# Substitutions in an antibody Fv against a Streptomyces NTF2 family protein

This site on a nuclear transport factor 2 (NTF2) family protein from an unclassified Streptomyces posed a mixed chemical problem. Glutamates and arginines lay among hydrophobic side chains, so a binder had to cover greasy surface while accommodating both kinds of charge. All structures and binding effects here were a prediction model's presumably reasonable guesses, and none was measured.

Target: MTPTSEPAREAEPLHIAKKYVSCYNDQNYDELTAILHPRSFRFSHHNRGVYAESAAEFVELLRRMGAEVFPDRRFTAIRSAHVFDDVVLLDTRWSGRPIVTVPGRFEAGTELVMYIKSLIVVDDGVISEIRDHN

Starting Fv: VH: QVQLVQSGAEVKKPGASVKVSCKASGYLFLLLEMHWVRQAPGQGLEWMGRIRVLTGFTKYAPRLQDRVTMTRDTSTSTVYMELSSLRSEDTAVYYCASYIYNDFYWGQGTTVTVSS VL: DVVMTQSPLSLPVTLGQPASISCKSSQSLLDSDGKDYLNWFQQRPGQSPRRLIYQASKRDPGVPDRFSGSGSGTDFTLKISRVEAEDVGVYYCLQIEHSRLLFGQGTRLEIK

Predicted complex (target, then binder):
């Protein structure tokens, strides 16, 4: 019995993607910032019209969304994960109970559930891009 | 559905500043990306910048970045655009415009006239 | 930066005849999801712009079917199959990027 000399390279991007999910769920913004590319990170959720052009903006988006809209939001499950080179494709269940009403989208106090597909690009051990779709 | 209602026309002297407001109806305000676009008489549309309401983060057109400031007040569902050091070439109709959930909304426009 | 170039800049048209407006982008607008995020707007005299077409070819609700959009990548076209008097105005192509709006110069459509 010998220890594995090195984790598989394909698993490293998946580890980073799972760390993103855990940082998101724990609202651990310091650790989240540490795994985002400091200069080139970008986020998009095209079908929802939500964007951030930097790690700083993305972290602030998450802070404000948690503080003002979904204080208990989290990814409740990773339903599948696929790794292709430096890209991770996650299919997740997300939920949050909003504290404000946005007519036509969600109502305060009523749980919102989304099934989100995330394309996560890992570059030198940090995330350079997240593309969400649902 | 979002409606955008802008403040009234302004007449300014060169060197002054103008601050135009854009009030959004409905609770979609927090999710808005509000853009400002101006149109000088007889000219095309010029993008000035945008603010993401939730975060307050801005991006401005390079030509204007030294003179333009965009802010928001979430308690009144209002976005502001301020343009300083006005010149005659800043005479234009100023529009707020937003894009959300594959919908695009425009304010009615605010005429700003800069004259000596 | 991406540059959007329209032609023609002035388009006199006989009532009832077709009209065609070209928009060319200096860089491809095709997104990784396979869609072209190009919009066409109409601005009637004295009015705010109104969107006609999104994602290169999809009509906004309430837009007459005589308006159609086509193209992909760098070359896009707005067509009006039969021009009506109410179509007078300026037409803009617009790329909606998540951080900027990039407009073409506009095409003024007039009835001759």
């Amino acid at each position: 019995m010998t220890p594995t000399s090195e984790p598989a390279r394909e698993a490293e991007p998946l580890h980073i993607a799972k760390k993103y999910v855990s940082c998101y769920n724990d609202q651990n913004y310091d650790e989240l910032t540490a795994i985002l590319h400091p200069r080139s990170f970008r986020f998009s959720h095209h079908n929802r019209g939500v964007y951030a052009e930097s790690a700083a903006e993305f972290v602030e988006l998450l802070r404000r969304m948690g503080a003002e809209v979904f204080p208990d939001r989290r990814f409740t499950a990773i339903r599948s994960a696929h790794v292709f080179d430096d890209v991770v494709l996650l299919d997740t269940r997300w939920s949050g109970r909003p504290i404000v009403t946005v007519p036509g989208r969600f109502e305060a106090g009523t749980e919102l559930v989304m099934y989100i597909k995330s394309l996560i690009v890992v570059d030198d051990g940090v995330i350079s891009e997240i593309r969400d779709h649902n | 559905q979002v409606q955008l209602v802008q403040s009234g026309a302004e007449v300014k002297k060169p060197g002054a500043s103008v601050k135009v407001s854009c009030k959004a109806s409905g609770y979609l305000f927090l999710l808005l990306e509000m853009h400002w676009v101006r149109q000088a008489p007889g000219q095309g549309l010029e993008w000035m910048g945008r603010i993401r309401v939730l975060t307050g983060f801005t991006k401005y057109a390079p030509r204007l970045q030294d003179r333009v400031t965009m802010t928001r007040d979430t308690s009144t569902s209002t976005v502001y655009m301020e343009l300083s050091s006005l010149r005659s070439e800043d005479t234009a109709v100023y529009y707020c415009a937003s894009y959300i959930y594959n919908d695009f909304y425009w304010g009615q426009g605010t005429t700003v006239t800069v004259s000596s | 930066d991406v540059v959007m170039t329209q032609s023609p800049l002035s388009l006199p048209v006989t009532l009832g005849q077709p009209a065609s407006i070209s928009c060319k982008s200096s860089q491809s607008l095709l997104d990784s999801d396979g869609k072209d995020y190009l919009n066409w707007f109409q601005q009637r005299p004295g009015q705010s712009p109104r969107r006609l077409i999104y994602q290169a070819s999809k009509r906004d609700p309430g837009v007459p079917d005589r308006f159609s959009g086509s193209g992909s990548g760098t070359d896009f076209t707005l067509k009006i199959s039969r021009v009506e008097a109410e179509d007078v105005g300026v037409y803009y192509c617009l790329q909606i990027e998540h951080s900027r709006l990039l407009f073409g110069q506009g095409t003024r459509l007039e009835i001759k």

Numbering is sequential along each chain. Binder residues carry VH or VL, and all others belong to the target. Each trial was compared with the parent, the best design up to that point.

## Trial 1: VH F57L

For VH F57L, the model expected binding to fall sharply. In CDR-H2, VH F57 had rested against helix residues A56, E57 and E60, and leucine left no reliable pose. Hydrophobicity alone apparently could not replace the flat ring.

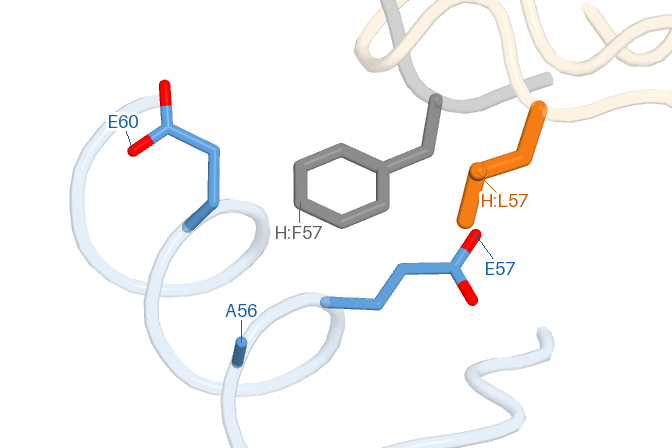
VH F57L is shown with the old side chain in gray, the new in orange, and target A56, E57 and E60 in blue. Dashes in these pictures mark polar contacts in a single prediction; the discussion ignores those that don't recur across predictions.

## Trial 2: VH L30S/L54K

According to the structural model, VH L30S/L54K greatly decreased binding. VH L30 had only grazed V69, whereas VH L54 had packed against R64 and M65. The variant could not be placed confidently. Lysine beside the positive R64 was a plausible cause, but was not tested alone.

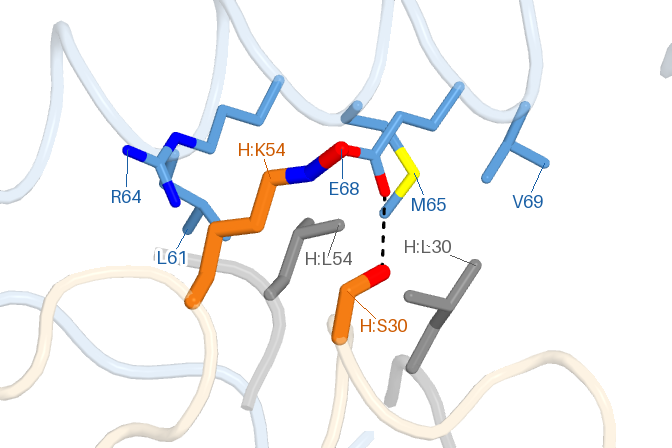
VH L30S/L54K is shown with target L61, R64, M65, E68 and V69.

## Trial 3: VH R52D/VL S99R

As a result of VH R52D/VL S99R, predicted affinity dropped steeply. VH R52 had touched Y51 and formed a salt bridge with E57, while VL S99 had hydrogen-bonded to E53. No dependable pose emerged. E57 may have repelled the aspartate, or arginine may have crowded the serine's site.

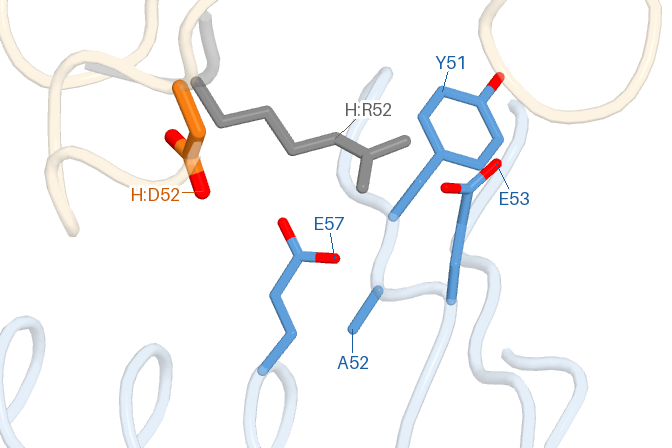
VH R52D is overlaid on the parent's pose near target Y51, E53 and E57.

## Trial 4: VH F57H

Introducing VH F57H was predicted to lower binding severely. Histidine offered A56, E57 and E60 another ring, yet the binding geometry became uncertain. Its smaller, more polar face probably covered the helix less well.

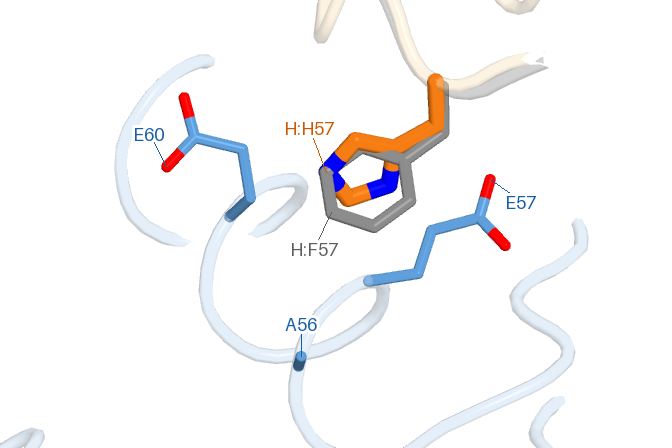
VH F57H is overlaid on the parent's pose beside target A56, E57 and E60.

## Trial 5: VH F57G/K59R

With VH F57G/K59R, modelled binding deteriorated badly. Glycine removed the ring from the helix, while arginine kept the charge with which VH K59 had paired with E53. Without a trustworthy pose, the missing ring was only the likelier explanation.

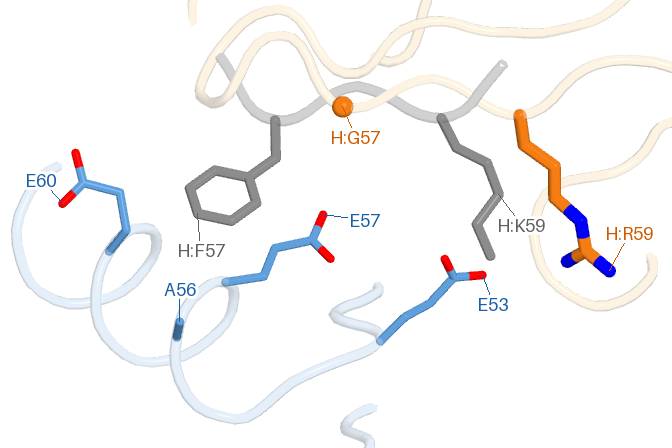
VH F57G/K59R is shown with target E53, A56, E57 and E60.

## Trial 6: VH F57L/Y101K

In the VH F57L/Y101K variant, predicted recognition was far poorer than in the parent, and the pose was unresolved. VH Y101 in CDR-H3 had lain against R48 and R105, unpromising neighbours for lysine. However, VH F57L alone had already produced a large loss.

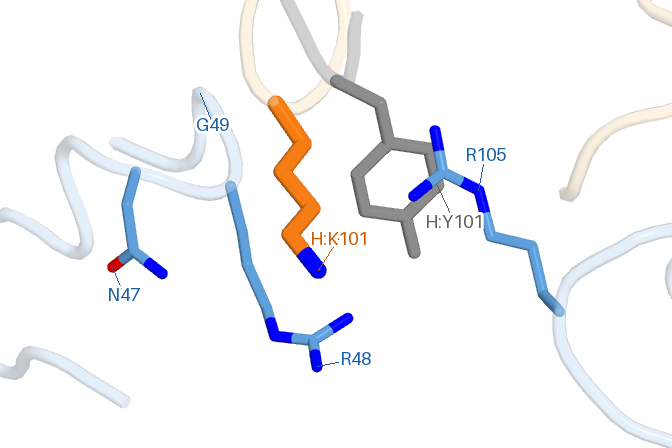
VH Y101K is shown with target N47, R48, G49 and R105.

## Trial 7: VH L54F/VL Y37F

For VH L54F/VL Y37F, the model expected binding to hold about level. VH F54 kept the leucine's contacts, including its backbone hydrogen bond to R64, and also reached L61 and V69. VL F37 lost a faint contact with H46.

Elsewhere, hydrogen bonds to E57 and R105 appeared, while VH L28 left V102 and VH Y101 left R48. Gains and losses may have cancelled, and the starting design remained the parent.

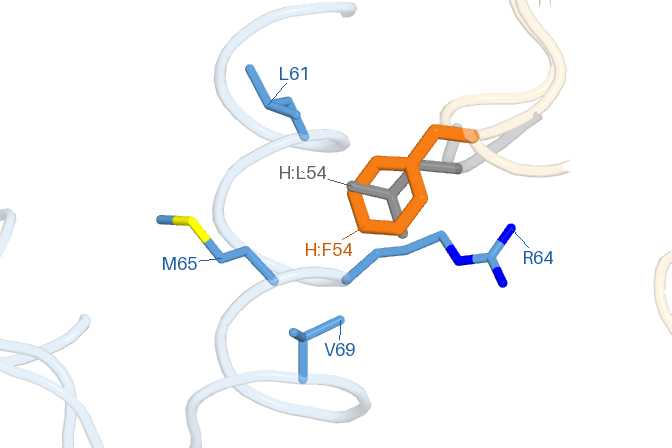
VH L54F is shown with target L61, R64, M65 and V69.

## Trial 8: VH F57L/Y101V

According to the model, VH F57L/Y101V strongly decreased binding, leaving no credible pose. Valine probably lacked the tyrosine's reach toward R48 and R105, but VH F57L again obscured any separate cost.

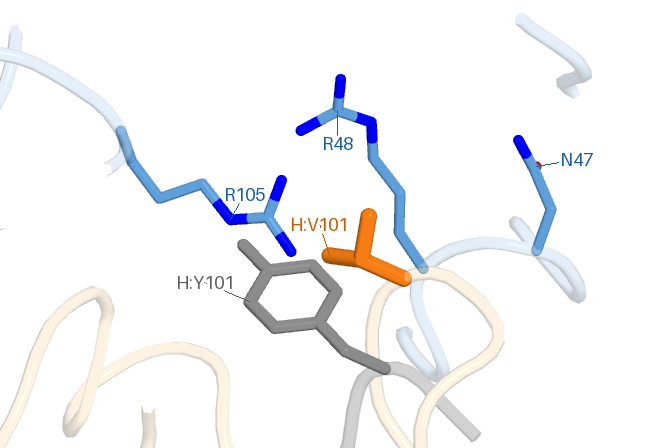
VH Y101V is shown with target N47, R48 and R105.

## Trial 9: VH Y27D/VL S99E

As a result of VH Y27D/VL S99E, computed affinity fell sharply. VH Y27 had brushed the loop from T101 to P103, and VL S99 had bonded to E53. The complex was too uncertain to interpret, although glutamate facing E53 could have caused repulsion.

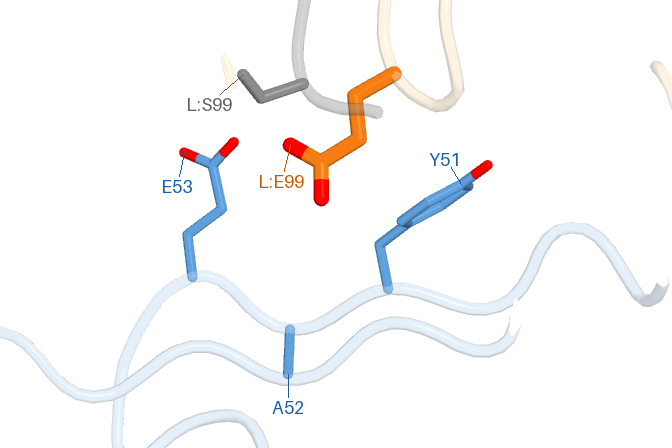
VL S99E is shown with target Y51, A52 and E53.

## Trial 10: VH L30K/VL H98N

Introducing VH L30K/VL H98N raised predicted binding greatly. In CDR-H1, VH K30 replaced a marginal contact with V69 by a salt bridge to E68. In CDR-L3, VL N98 gave up the histidine's packing and hydrogen bonds with H46 and Y51 and settled against R42.

Other contacts shifted too. VH R50 switched its salt bridge from E53 to E57, VH R52 lost its E57 bridge and bonded to the G49 backbone, and VH Y99 bonded to the H46 backbone. Both the new charge pair and this rearrangement may have helped, so neither substitution could take sole credit. The variant became the parent.

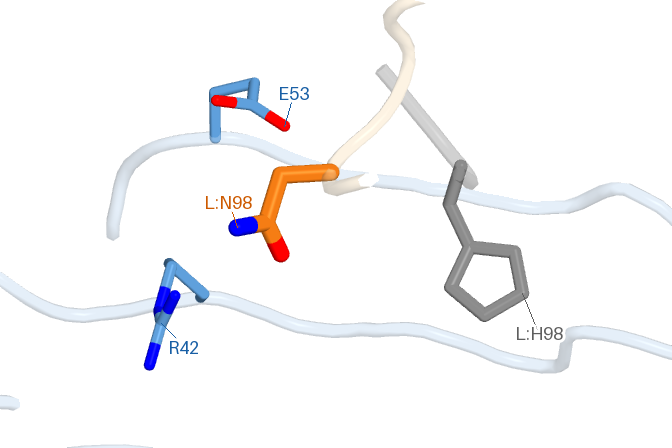
VL H98N is shown near target R42 and E53, with the old binder overlaid on the new pose.

## Trial 11: VH Y27Q/VL L30W

With VH Y27Q/VL L30W, modelled binding deteriorated steeply. VH Q27 lost the tyrosine's packing against V102, while VL position 30 made no lasting contact before or after. Contacts with H46 and R42 also disappeared, although VH K59 gained a bridge to E53. The tyrosine may have helped brace the pose.

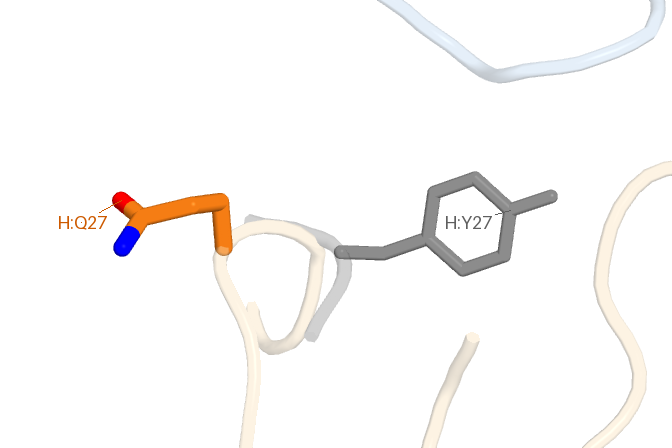
VH Y27Q is shown with the old binder overlaid on the new pose and no target residue near enough to draw.

## Trial 12: VH Y27L/F57L

In the VH Y27L/F57L variant, predicted recognition was much poorer, with no convincing pose. The rings facing V102 and the A56 helix were both gone. The result matched the earlier VH F57L loss and said little about VH Y27L itself.

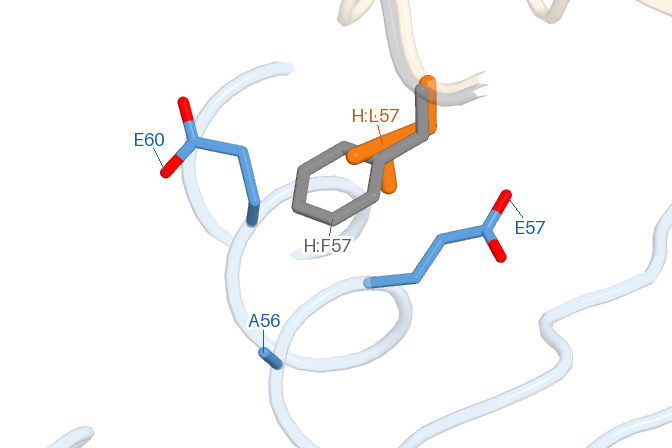
VH F57L is overlaid on the parent's pose against target A56, E57 and E60.

## Trial 13: VH L31M/VL D33N

For VH L31M/VL D33N, the model expected binding to fall a long way. VH M31 still touched M65, but VL N33 in CDR-L1 lost the aspartate's contact with H133. VH R50 and VH R52 returned to their starting partners, and VH Y99 lost its bond to H46. These conservative substitutions seemingly undid much of the earlier rearrangement.

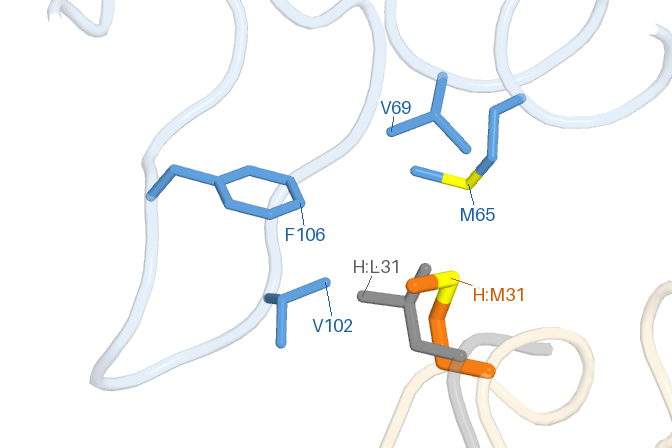
VH L31M is shown with target M65, V69, V102 and F106.

## Trial 14: VH Y99Q/VL Y37G

According to the model, VH Y99Q/VL Y37G decreased binding. VH Y99 had bonded to the H46 backbone and covered G49 and Y51, while VL Y37 had covered H46 and N47. Neither replacement held a steady contact, and VH Y101 lost its backbone bond with R48. New bonds to Y51 and E53 apparently did not compensate, and the parent was kept.

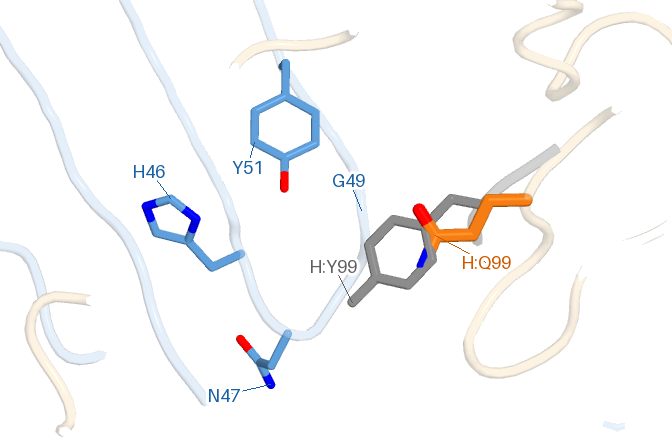
VH Y99Q is shown with target H46, N47, G49 and Y51.

## Trial 15: VH R52N

As a result of VH R52N, predicted affinity increased. Asparagine gave up the hydrogen bond to the G49 backbone and only skimmed Y51, E57 and L61. VH Y27 gained contact with P103, while VL Y37 left N47.

These contacts did not readily explain the gain. Perhaps a bulky arginine was unnecessary once VH R50 paired with E57. The substitution was carried forward.

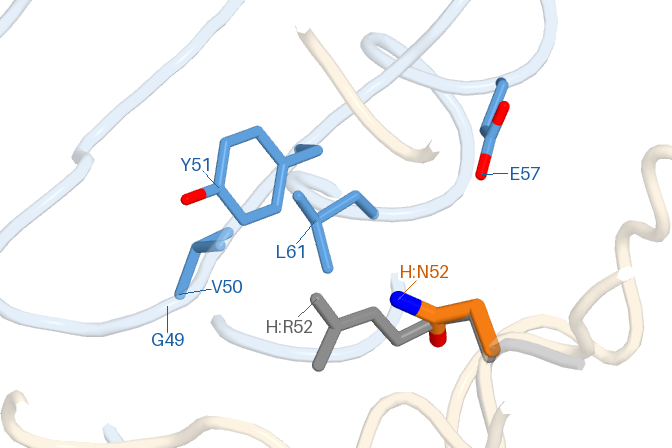
VH R52N is shown with target G49, Y51, E57 and L61.

## Trial 16: VH E33Q/T55V

Introducing VH E33Q/T55V raised modelled binding. VH E33 had sat near the similarly charged E57. Glutamine removed that charge, kept the packing against Y51 and added a hydrogen bond to its backbone. VH V55 swapped a hydroxyl for a methyl, keeping E60 and L61 and reaching R64.

Nearby, VH N52 bonded to E57, VH L54 met L61 and VH K59 met E53. Reduced repulsion and closer packing could both have contributed, and both substitutions were kept.

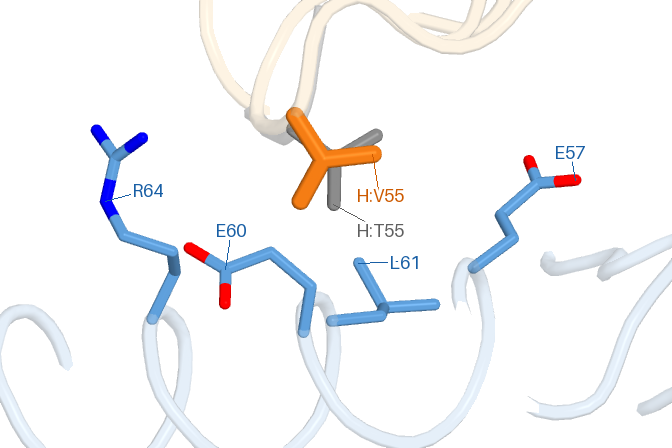
VH T55V is shown with target E57, E60, L61 and R64.

## The design with VH L30K/E33Q/R52N/T55V and VL H98N

The best design overall came from trial 16 and was predicted to bind far better than the start, with a confidently modelled interface.

Final Fv: VH: QVQLVQSGAEVKKPGASVKVSCKASGYLFKLLQMHWVRQAPGQGLEWMGRINVLVGFTKYAPRLQDRVTMTRDTSTSTVYMELSSLRSEDTAVYYCASYIYNDFYWGQGTTVTVSS VL: DVVMTQSPLSLPVTLGQPASISCKSSQSLLDSDGKDYLNWFQQRPGQSPRRLIYQASKRDPGVPDRFSGSGSGTDFTLKISRVEAEDVGVYYCLQIENSRLLFGQGTRLEIK

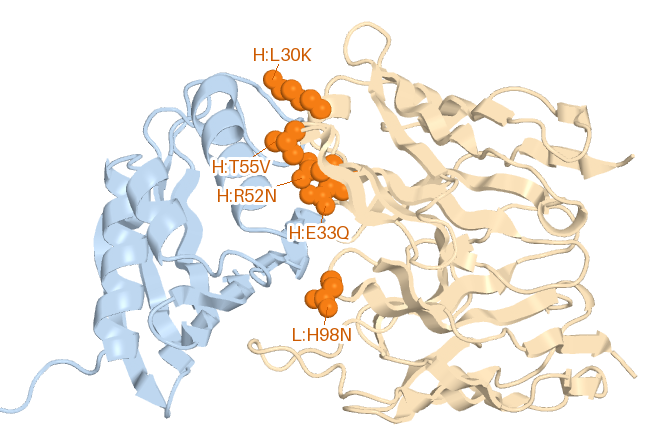
The whole complex is shown with the target pale blue, the binder pale orange and the substituted side chains as orange spheres.

## What this target wanted from a binder

Along the target's helix, the predictions favored phenylalanine at VH 57, the best-supported requirement, with hydrophobic side chains at VH 31, 54 and 55 covering L61 and M65. They favored positive partners for E68 and E57 at VH 30 and 50, and neutral amides at VH 33 and 52.

Beyond that helix, the preferred design used tyrosines at VH 27, 99 and 101 and VL 37 for packing. It placed asparagine at VL 98 against R42, serine at VL 99 against E53, and aspartates at VL 31 and 33 by the strand carrying R131 and H133.

The predictions argued most directly against leucine or histidine at VH 57. Less certainly, because the substitutions came in pairs, they discouraged acids facing E53 or E57, lysine beside R64, and removing the contacting tyrosine rings or VL D33.